Tuning a nanobody against a bAvd-like protein from Desulfobacterales

A tyrosine sits among leucines and isoleucines on a mostly helical face of this target, a bAvd-like domain-containing protein from Desulfobacterales (possibly just one domain of it). That face was the site for a 121-residue nanobody. Every structure and binding outcome here was predicted by computer, and none was measured.

Target sequence: MTLQTGDIHALTRVYDLLLWIIPVLEKYPKTQKFLLADRIETGLLDIQDLLLQAVYTKQKLQALHQSNMRLEQIRFLIRLSKDLRFLGLKQYEHASGRVDEIGREIGGWIRHCRGRETQ

Starting nanobody: DVQLQESGGGSVQAGGSLTLSCTASGLNFRFNILGWYRQAPGKERELIATISARGKPIYKDSVQGRFIITRDNTGDNTKSTVTLQMNRLKPEDTAVYYCNTLIVLYLRFTWGQGTRVTVSS

Modelled complex:
């Protein structure tokens, strides 16, 4: 089985977001690291696992839809981080943009799978 | 610089076992995915097993149940050792085996030398 370009793009976007966001999450107040920061990091790792599962299975849509649901949870937690002032406005906008990129890659992947399924 | 070095290849009779090892450095291995690929003579390189950053493995059907992938990172996550235990080997498993990270496959670095596995009937 060979990886497709779209598969690599989504996985790369998640990895790049992890690299950027982890140092930011480490600056959260200690009381919030285990409740909020850890959930964001774990959620991104869950998405990585789901995207990898989508590479290997014929039932790609299930894993892709689950990764979308997790991504929306991440989007909510990032917004909460801004509202609690753990992220500045520029950090929030950057993180939100990165989440949007991941969402577009997953969405494109879903549309590709649906196109092949209806044919 | 990403450095990947495979070892543990050799010749074995069908039904035998081999353990491959890969030492990886040059990335933050807390977040990366590692995999084993193989290339048989005259064939394209194929992905046979992966292990996620959290240690969750996924296998190609042809090796499921026979191969076991594991990983162990250094405490600072600057290095990782990835192991492929290959059991009940078949002649069709004969190939050069490579480890690599899925995130930077073909985009950022070349493949290493690989380690040759030969399974005799």
């Amino acid at each position: 089985m060979t990886l497709q370009t779209g598969d690599i793009h989504a996985l790369t976007r998640v990895y790049d977001l992890l690299l950027w966001i982890i140092p930011v999450l480490e600056k959260y107040p200690k009381t919030q690291k285990f409740l909020l920061a850890d959930r964001i990091e774990t959620g991104l790792l869950d998405i990585q696992d789901l995207l990898l599962q989508a590479v290997y299975t014929k039932q790609k849509l299930q894993a892709l839809h689950q990764s979308n649901m997790r991504l929306e949870q991440i989007r909510f937690l990032i917004r909460l981080s801004k509202d609690l002032r753990f992220l500045g406005l520029k950090q929030y906008e950057h993180a939100s943009g990165r989440v949007d990129e991941i969402g577009r890659e997953i969405g494109g992947w879903i549309r590709h799978c649906r196109g092949r399924e209806t044919q | 610089d990403v450095q990947l070095q495979e070892s543990g290849g050799g010749s074995v009779q069908a039904g035998g076992s081999l353990t491959l090892s890969c030492t990886a450095s040059g990335l933050n291995f807390r977040f990366n995915i590692l995999g084993w690929y193989r290339q048989a003579p005259g064939k394209e390189r194929e992905l046979i097993a992966t292990i996620s950053a959290r240690g969750k493995p996924i296998y190609k059907d042809s090796v499921q149940g026979r191969f076991i992938i594991t990983r162990d990172n250094t405490g600072d996550n600057t290095k990782s050792t990835v192991t492929l235990q290959m059991n009940r080997l078949k002649p069709e498993d004969t190939a050069v085996y490579y480890c690599n990270t899925l995130i930077v496959l073909y985009l950022r670095f070349t493949w290493g030398q690989g380690t040759r596995v030969t399974v005799s009937s």

Numbering runs sequentially along each chain, with no antibody scheme. That tyrosine is the target's Y15. All changes were in the nanobody, and each variant was built on and compared with the best design so far, which I call the parent.

The first variant combined F31Q and I33T in CDR1. F31 had rested against target Y15, L18, L19 and I22, with a backbone hydrogen bond to target Q48, while I33 touched target Q48 and L52. The variant was predicted to bind far less avidly than the parent, and no reliable pose emerged. Putting polar groups against largely greasy surfaces probably hurt, though the blame could not be divided.

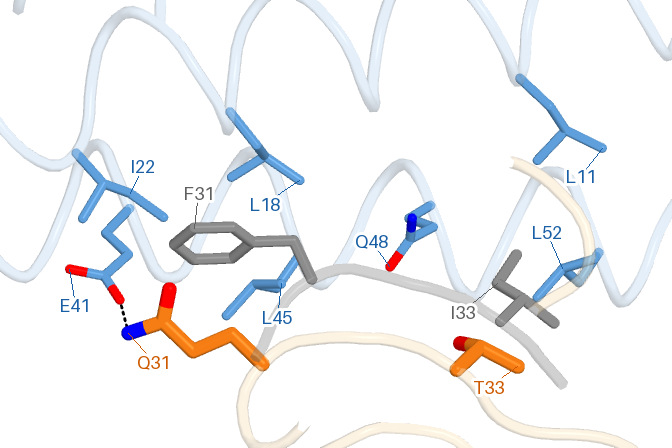
F31Q and I33T near target L18, I22, Q48 and L52, with old side chains gray, new ones orange and target residues blue. Throughout, dashed lines are the polar contacts of just the one model drawn; some don't hold up in repeat predictions, and the text doesn't count them.

L107F changed a CDR3 leucine that had no consistent contact with the target. Afterward, the target was expected to be bound about as well as before, so the parent stayed. F107 reached target T12 and nanobody L102 met target L3, but this extra packing apparently added little.

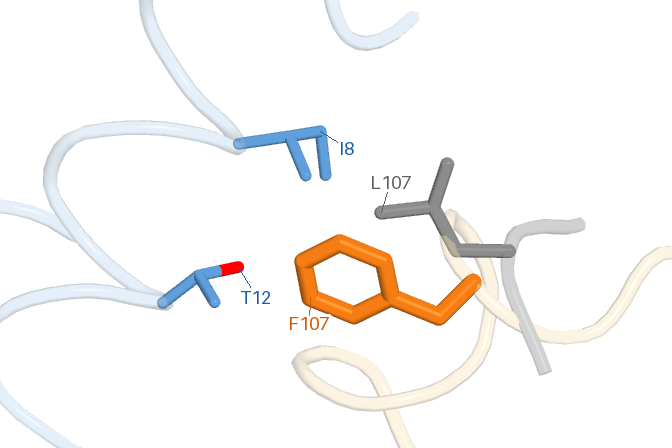
L107F with target I8 and T12.

A53T enlarged a CDR2 alanine that only grazed target L45 and Q48. In terms of predicted binding, this was a step backward. The complex could not be modelled with confidence. Threonine branches right beside the backbone, and there may have been too little room for it.

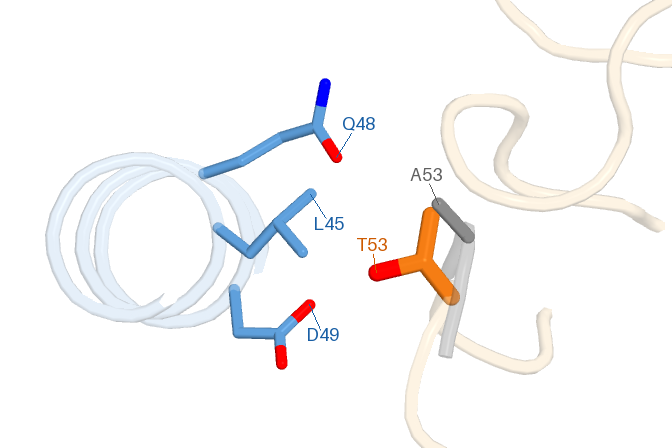
A53T with target L45, Q48 and D49.

L107I and R108E altered neighboring CDR3 residues, neither in regular contact with the target. The binding outlook was likely neutral, and the parent was kept. The replacements made no lasting contacts either, which may explain why even a charge reversal passed unnoticed.

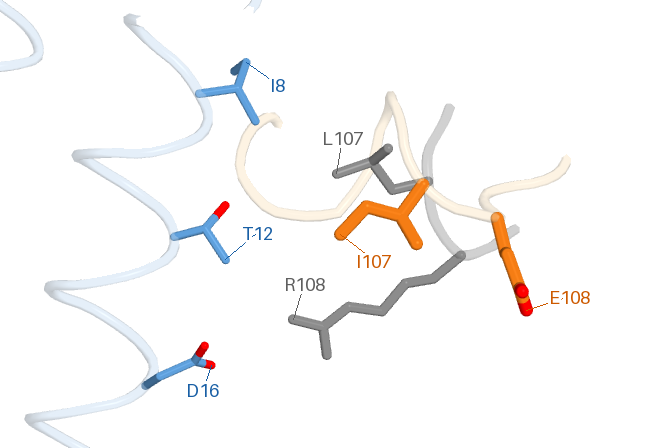
L107I and R108E with target I8, T12 and D16.

T50E replaced a CDR2 threonine nestled against target L52 and Y56. It was flagged for a possible large loss of affinity, and gave no dependable pose. Glutamate is longer and charged, and stripping its water to sit against a leucine and an aromatic ring would presumably be costly.

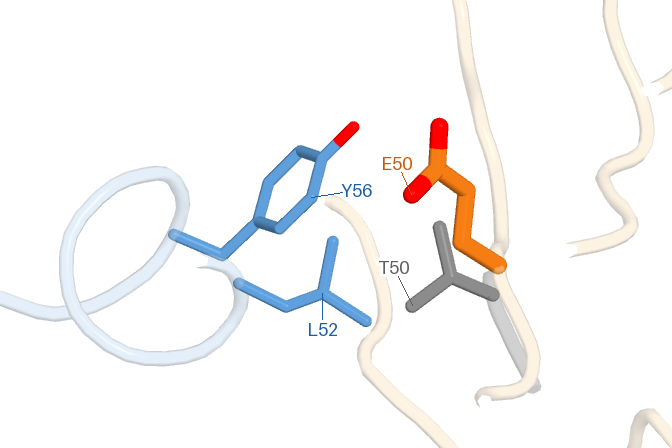
T50E with target L52 and Y56.

Y106G removed a CDR3 tyrosine that had no stable hold on the target. The prediction was a better binder, and it became the parent. G106 made no steady contact itself, but nanobody L105 now lay against target Y15, and nanobody R54 hydrogen-bonded to the backbone of target L45. Glycine may have let the loop settle differently, although the local contacts could not show that.

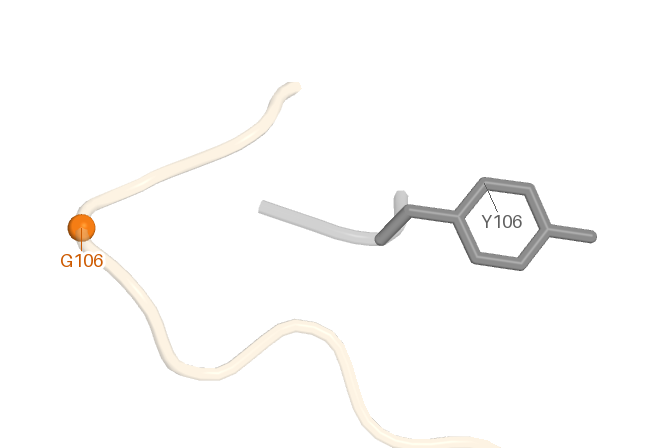
Y106G, with the old binder laid onto the new pose and no target residue close enough to draw.

I33A trimmed the CDR1 isoleucine touching target Q48 and L52. This variant was predicted to bind much less avidly than the parent, with no trustworthy pose. In this particular background, the isoleucine's packing may have been needed to seat the nanobody.

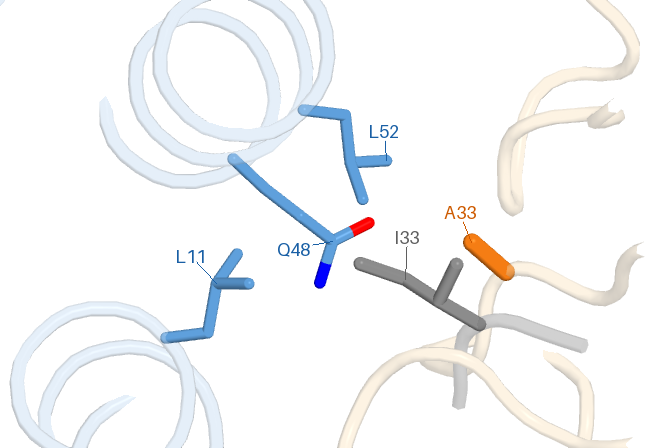
I33A with target L11, Q48 and L52.

A53L put a leucine at the CDR2 position that skimmed target L45 and Q48. Following this change, the target was expected to be bound far worse, and no convincing complex formed in the model. Leucine fared worse than the smaller threonine, suggesting that the alanine's light contact reflected a tight space with no cavity to fill.

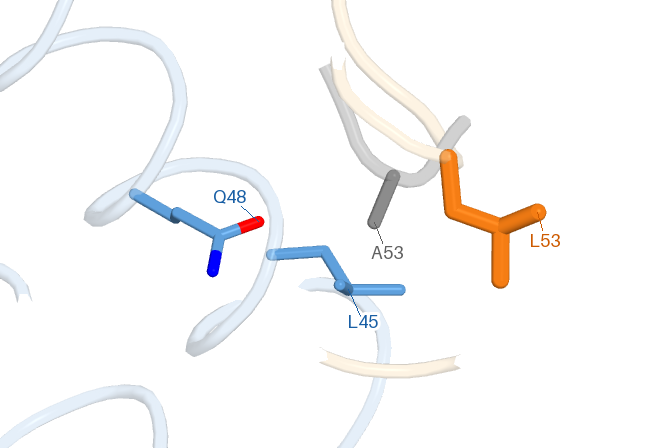
A53L laid onto the earlier design's pose, with target L45 and Q48.

N28Y in CDR1 came with I58T in CDR2. N28 had touched target L19, and I58 had covered target L52, Q53 and Y56. For predicted binding, the pair was a setback. Y28 still touched L19, but T58 kept only Y56. Nanobody K56 gained packing on target D49, while nanobody I103 lost target L11. Reduced coverage at 58 was a plausible cause, though neither change was tested alone.

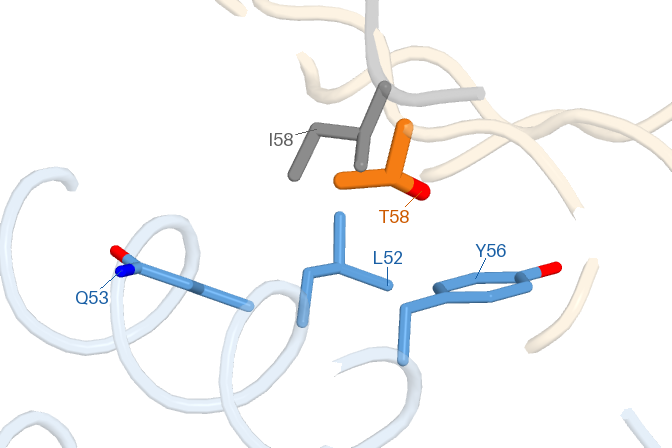
I58T with target L52, Q53 and Y56.

F31G in CDR1 was paired with L105I in CDR3. In this parent, F31 lay on target Y15, L18 and I22 and its backbone bonded to target Q48, while L105 also touched Y15. The predicted outlook was strongly negative, and no pose could be trusted. Glycine would both vacate the hydrophobic patch and loosen the loop, making it the likelier culprit, but L105I could have contributed.

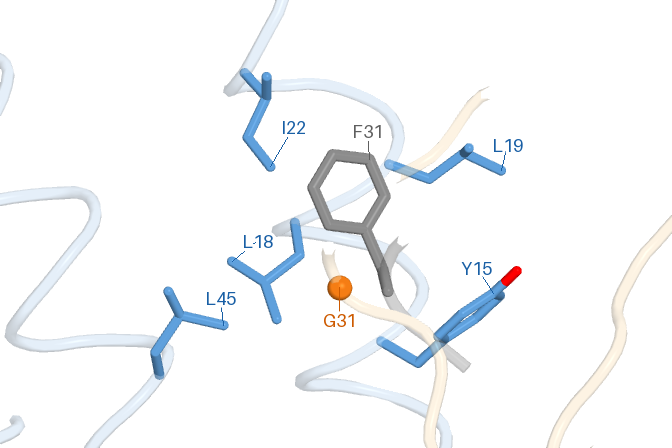
F31G with target Y15, L18, L19 and I22.

F31Y and N32Q changed that same CDR1 phenylalanine and its neighbor, which only brushed target Y15. The pair was flagged as probably making no difference to affinity and was not kept. Y31 held on to target Y15, I22 and the Q48 backbone bond but lost L18, while Q32 packed against and hydrogen-bonded to Y15. Nanobody I33, L47 and A53 gained contacts, and nanobody R30 lost its salt bridge to target E41. Keeping an aromatic ring seemingly preserved the fit, with gains and losses roughly cancelling.

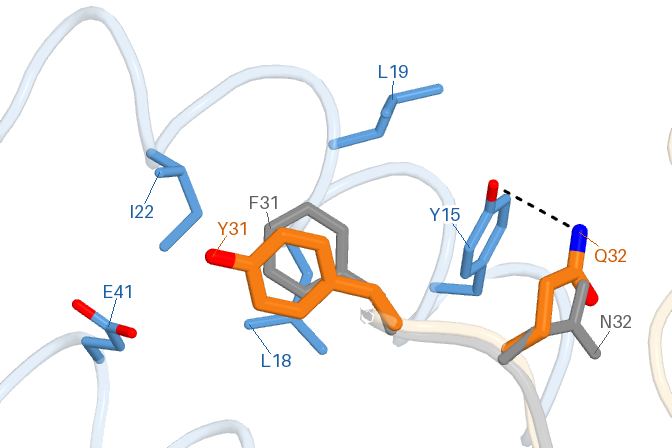
F31Y and N32Q with target Y15, L18, I22 and E41.

T50R replaced the CDR2 threonine, which in this parent packed against target L52 and Y56 and hydrogen-bonded to Y56 through both backbone and side chain. The prediction was a much worse binder, lacking a reliable pose. Since both charges had now fared badly, the spot probably needed something compact and uncharged.

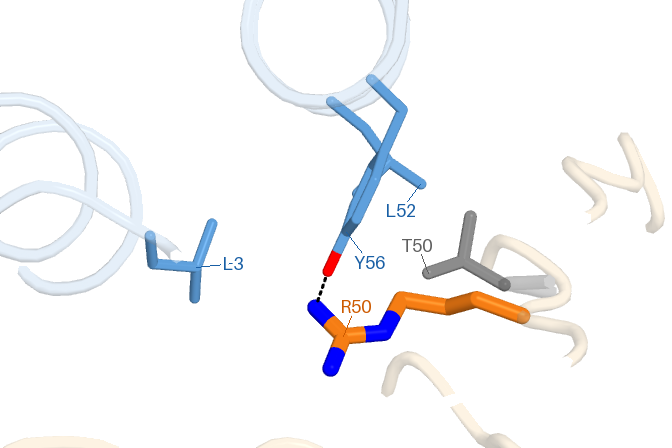
T50R with target L3, L52 and Y56.

R54Y changed a busy CDR2 residue. The arginine formed salt bridges with target D46 and D49, packed against target L45 and D46, and hydrogen-bonded to the L45 backbone. The variant was expected to bind far less avidly than the parent, and could not be placed with confidence. Tyrosine offered no positive charge to the two aspartates, which was the likely problem.

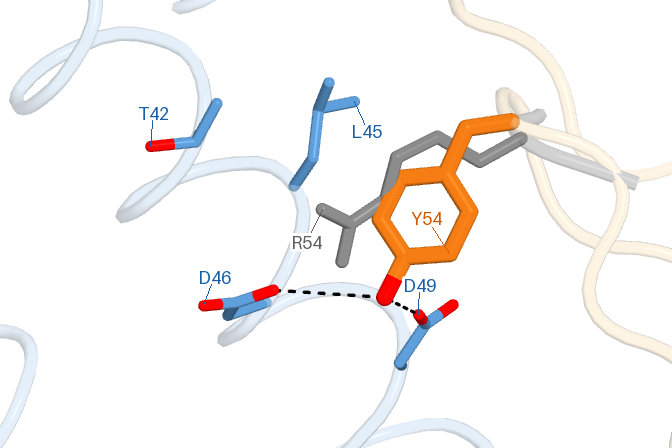
R54Y with target L45, D46 and D49.

K56L swapped a CDR2 lysine that made only glancing contact with target D49. With this change, the target was predicted to be bound better, and the variant became the parent. L56 packed against target D49 and Q53, although nanobody R54 lost its bond to the target L45 backbone and nanobody I103 lost target L11. The lysine had shown no salt bridge, so trading its charge for closer packing probably cost little.

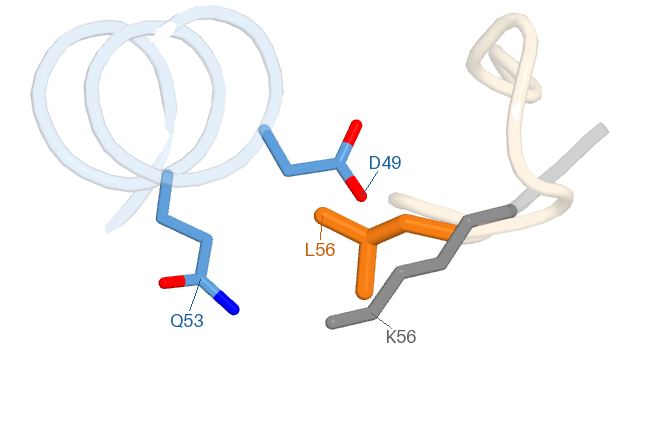
K56L with target D49 and Q53.

N32A removed a CDR1 asparagine that by now hydrogen-bonded to target Y15. In terms of predicted binding, it was neither a gain nor a loss, and the parent stood. A32 hardly touched Y15, but nanobody N28 gained a backbone hydrogen bond to it and packing on target L19, and nanobody I33 reached target L11. Those may have made up for the missing bond.

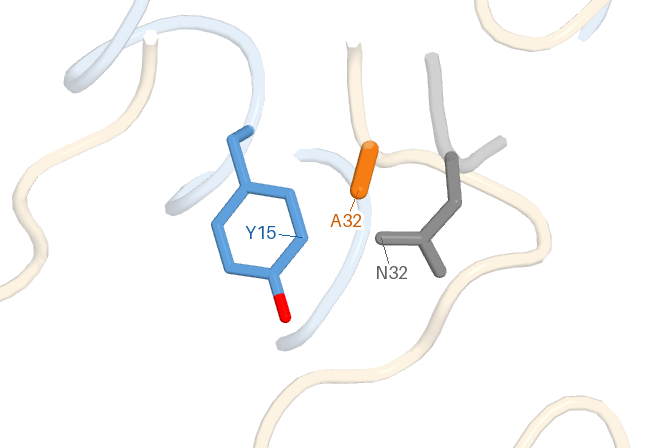
N32A with target Y15.

N32A was then combined with I58L, again removing the bond to target Y15 while reshaping the CDR2 residue on target L52, Q53 and Y56. The binding outlook was likely positive, and both changes entered the parent. L58 touched the same residues, and the CDR1 gains seen with N32A alone returned. Because N32A had been neutral, I58L probably made the difference, perhaps through a better shape, though the contacts did not explain it.

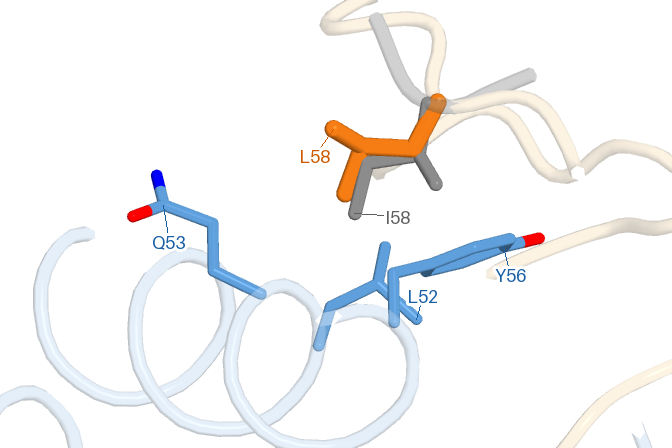
I58L with target L52, Q53 and Y56.

N28F and R30Y put aromatic rings into CDR1. N28 had touched target L19 and bonded to target Y15 through its backbone, and R30 had a salt bridge to target E41. The pair was flagged for a possible affinity loss. F28 kept both interactions, but Y30 found no steady partner, and nanobody F31 and T50 lost target L18 and L52, respectively. The missing salt bridge may have mattered, but the F31Y/N32Q variant had lost it without net harm, and both variants with an aromatic at 28 fell behind.

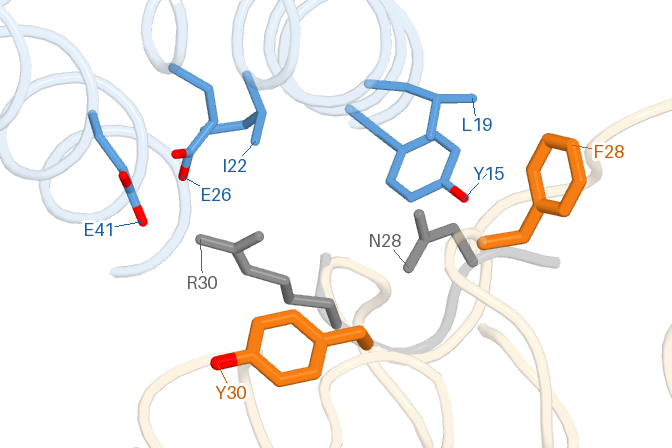
N28F and R30Y with target Y15, L19 and E41.

I33A came up again, together with L105A. In CDR1, I33 now touched target L11, Q48 and L52, while L105 in CDR3 no longer had a steady contact. The prediction was a better binder, and both were carried forward. A33 only grazed Q48 and L52, and A105 stayed clear. Nanobody L27 and A32 gained packing on target Y15, while nanobody T50 lost target L52 and nanobody L102 lost target L11. Since I33A alone had been very damaging in an earlier parent, either L105A or the intervening changes presumably altered its effect, perhaps by letting CDR1 settle around Y15.

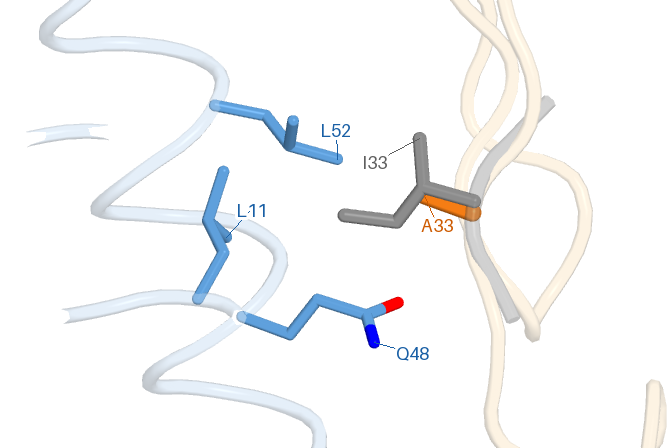
I33A with target L11, Q48 and L52.

L58F enlarged the CDR2 leucine on target L52, Q53 and Y56, and L107D charged a CDR3 position with no regular contact. This variant was predicted to bind more avidly than the parent and replaced it. F58 kept those partners and added target D49, while D107 hydrogen-bonded to target H9. Nanobody A49 gained a backbone bond to target Y56, and nanobody T50 regained target L52. Both the broader ring and the new polar bond plausibly helped, but their shares were not separable.

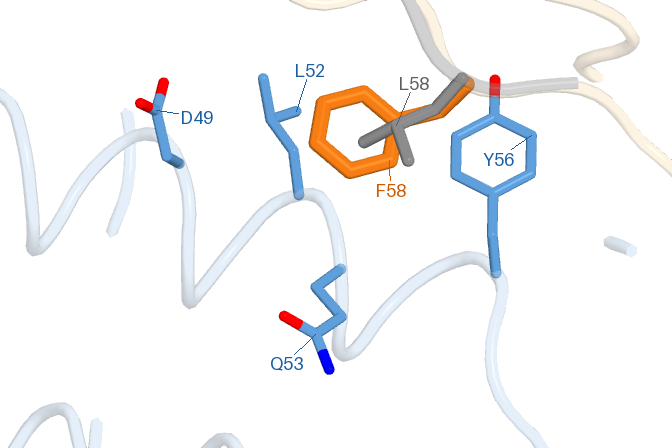
L58F with target D49, L52, Q53 and Y56.

That variant was the best overall, carrying N32A, I33A, K56L, I58F, L105A, Y106G and L107D relative to the start. It was predicted to bind far better than the starting nanobody, with a confidently modelled interface.

Final nanobody: DVQLQESGGGSVQAGGSLTLSCTASGLNFRFAALGWYRQAPGKERELIATISARGLPFYKDSVQGRFIITRDNTGDNTKSTVTLQMNRLKPEDTAVYYCNTLIVAGDRFTWGQGTRVTVSS

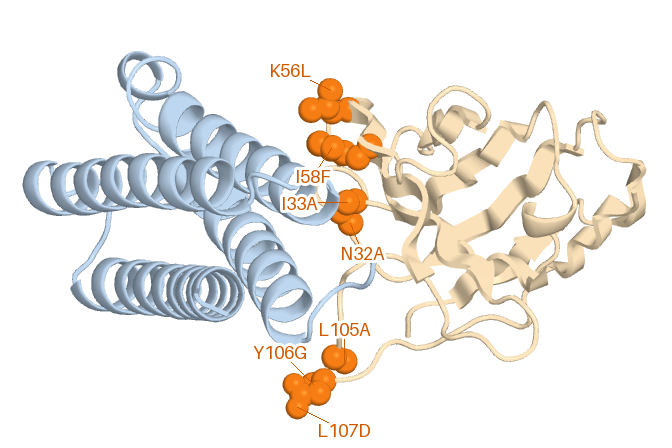
The whole final complex, with the target pale blue, the nanobody pale orange and side chains that differ from the start as orange spheres.

Taken together, the predictions favored covering two hydrophobic patches and the acidic stretch between them. Target Y15, L18, L19 and I22 suited an aromatic at nanobody position 31, and alanines at 32 and 33 worked in the final background. Target L52 and Y56 suited a compact threonine at nanobody 50 and leucine or phenylalanine at 58. Target D46 and D49 favored arginine at nanobody 54, with alanine at 53 and leucine at 56. The case for nanobody R30 opposite target E41 was less clear. In CDR3, the preferred design had small residues at 105 and 106 and an aspartate at 107 facing target H9.

The predictions argued against charged residues at nanobody 50, extra bulk at 53 and losing the arginine at 54. Less firmly, because they came in pairs, they also disfavored removing the ring at 31, shrinking 58 and placing aromatics at 28. Trimming 33 depended on the rest of the sequence and was favored only in combination with other changes.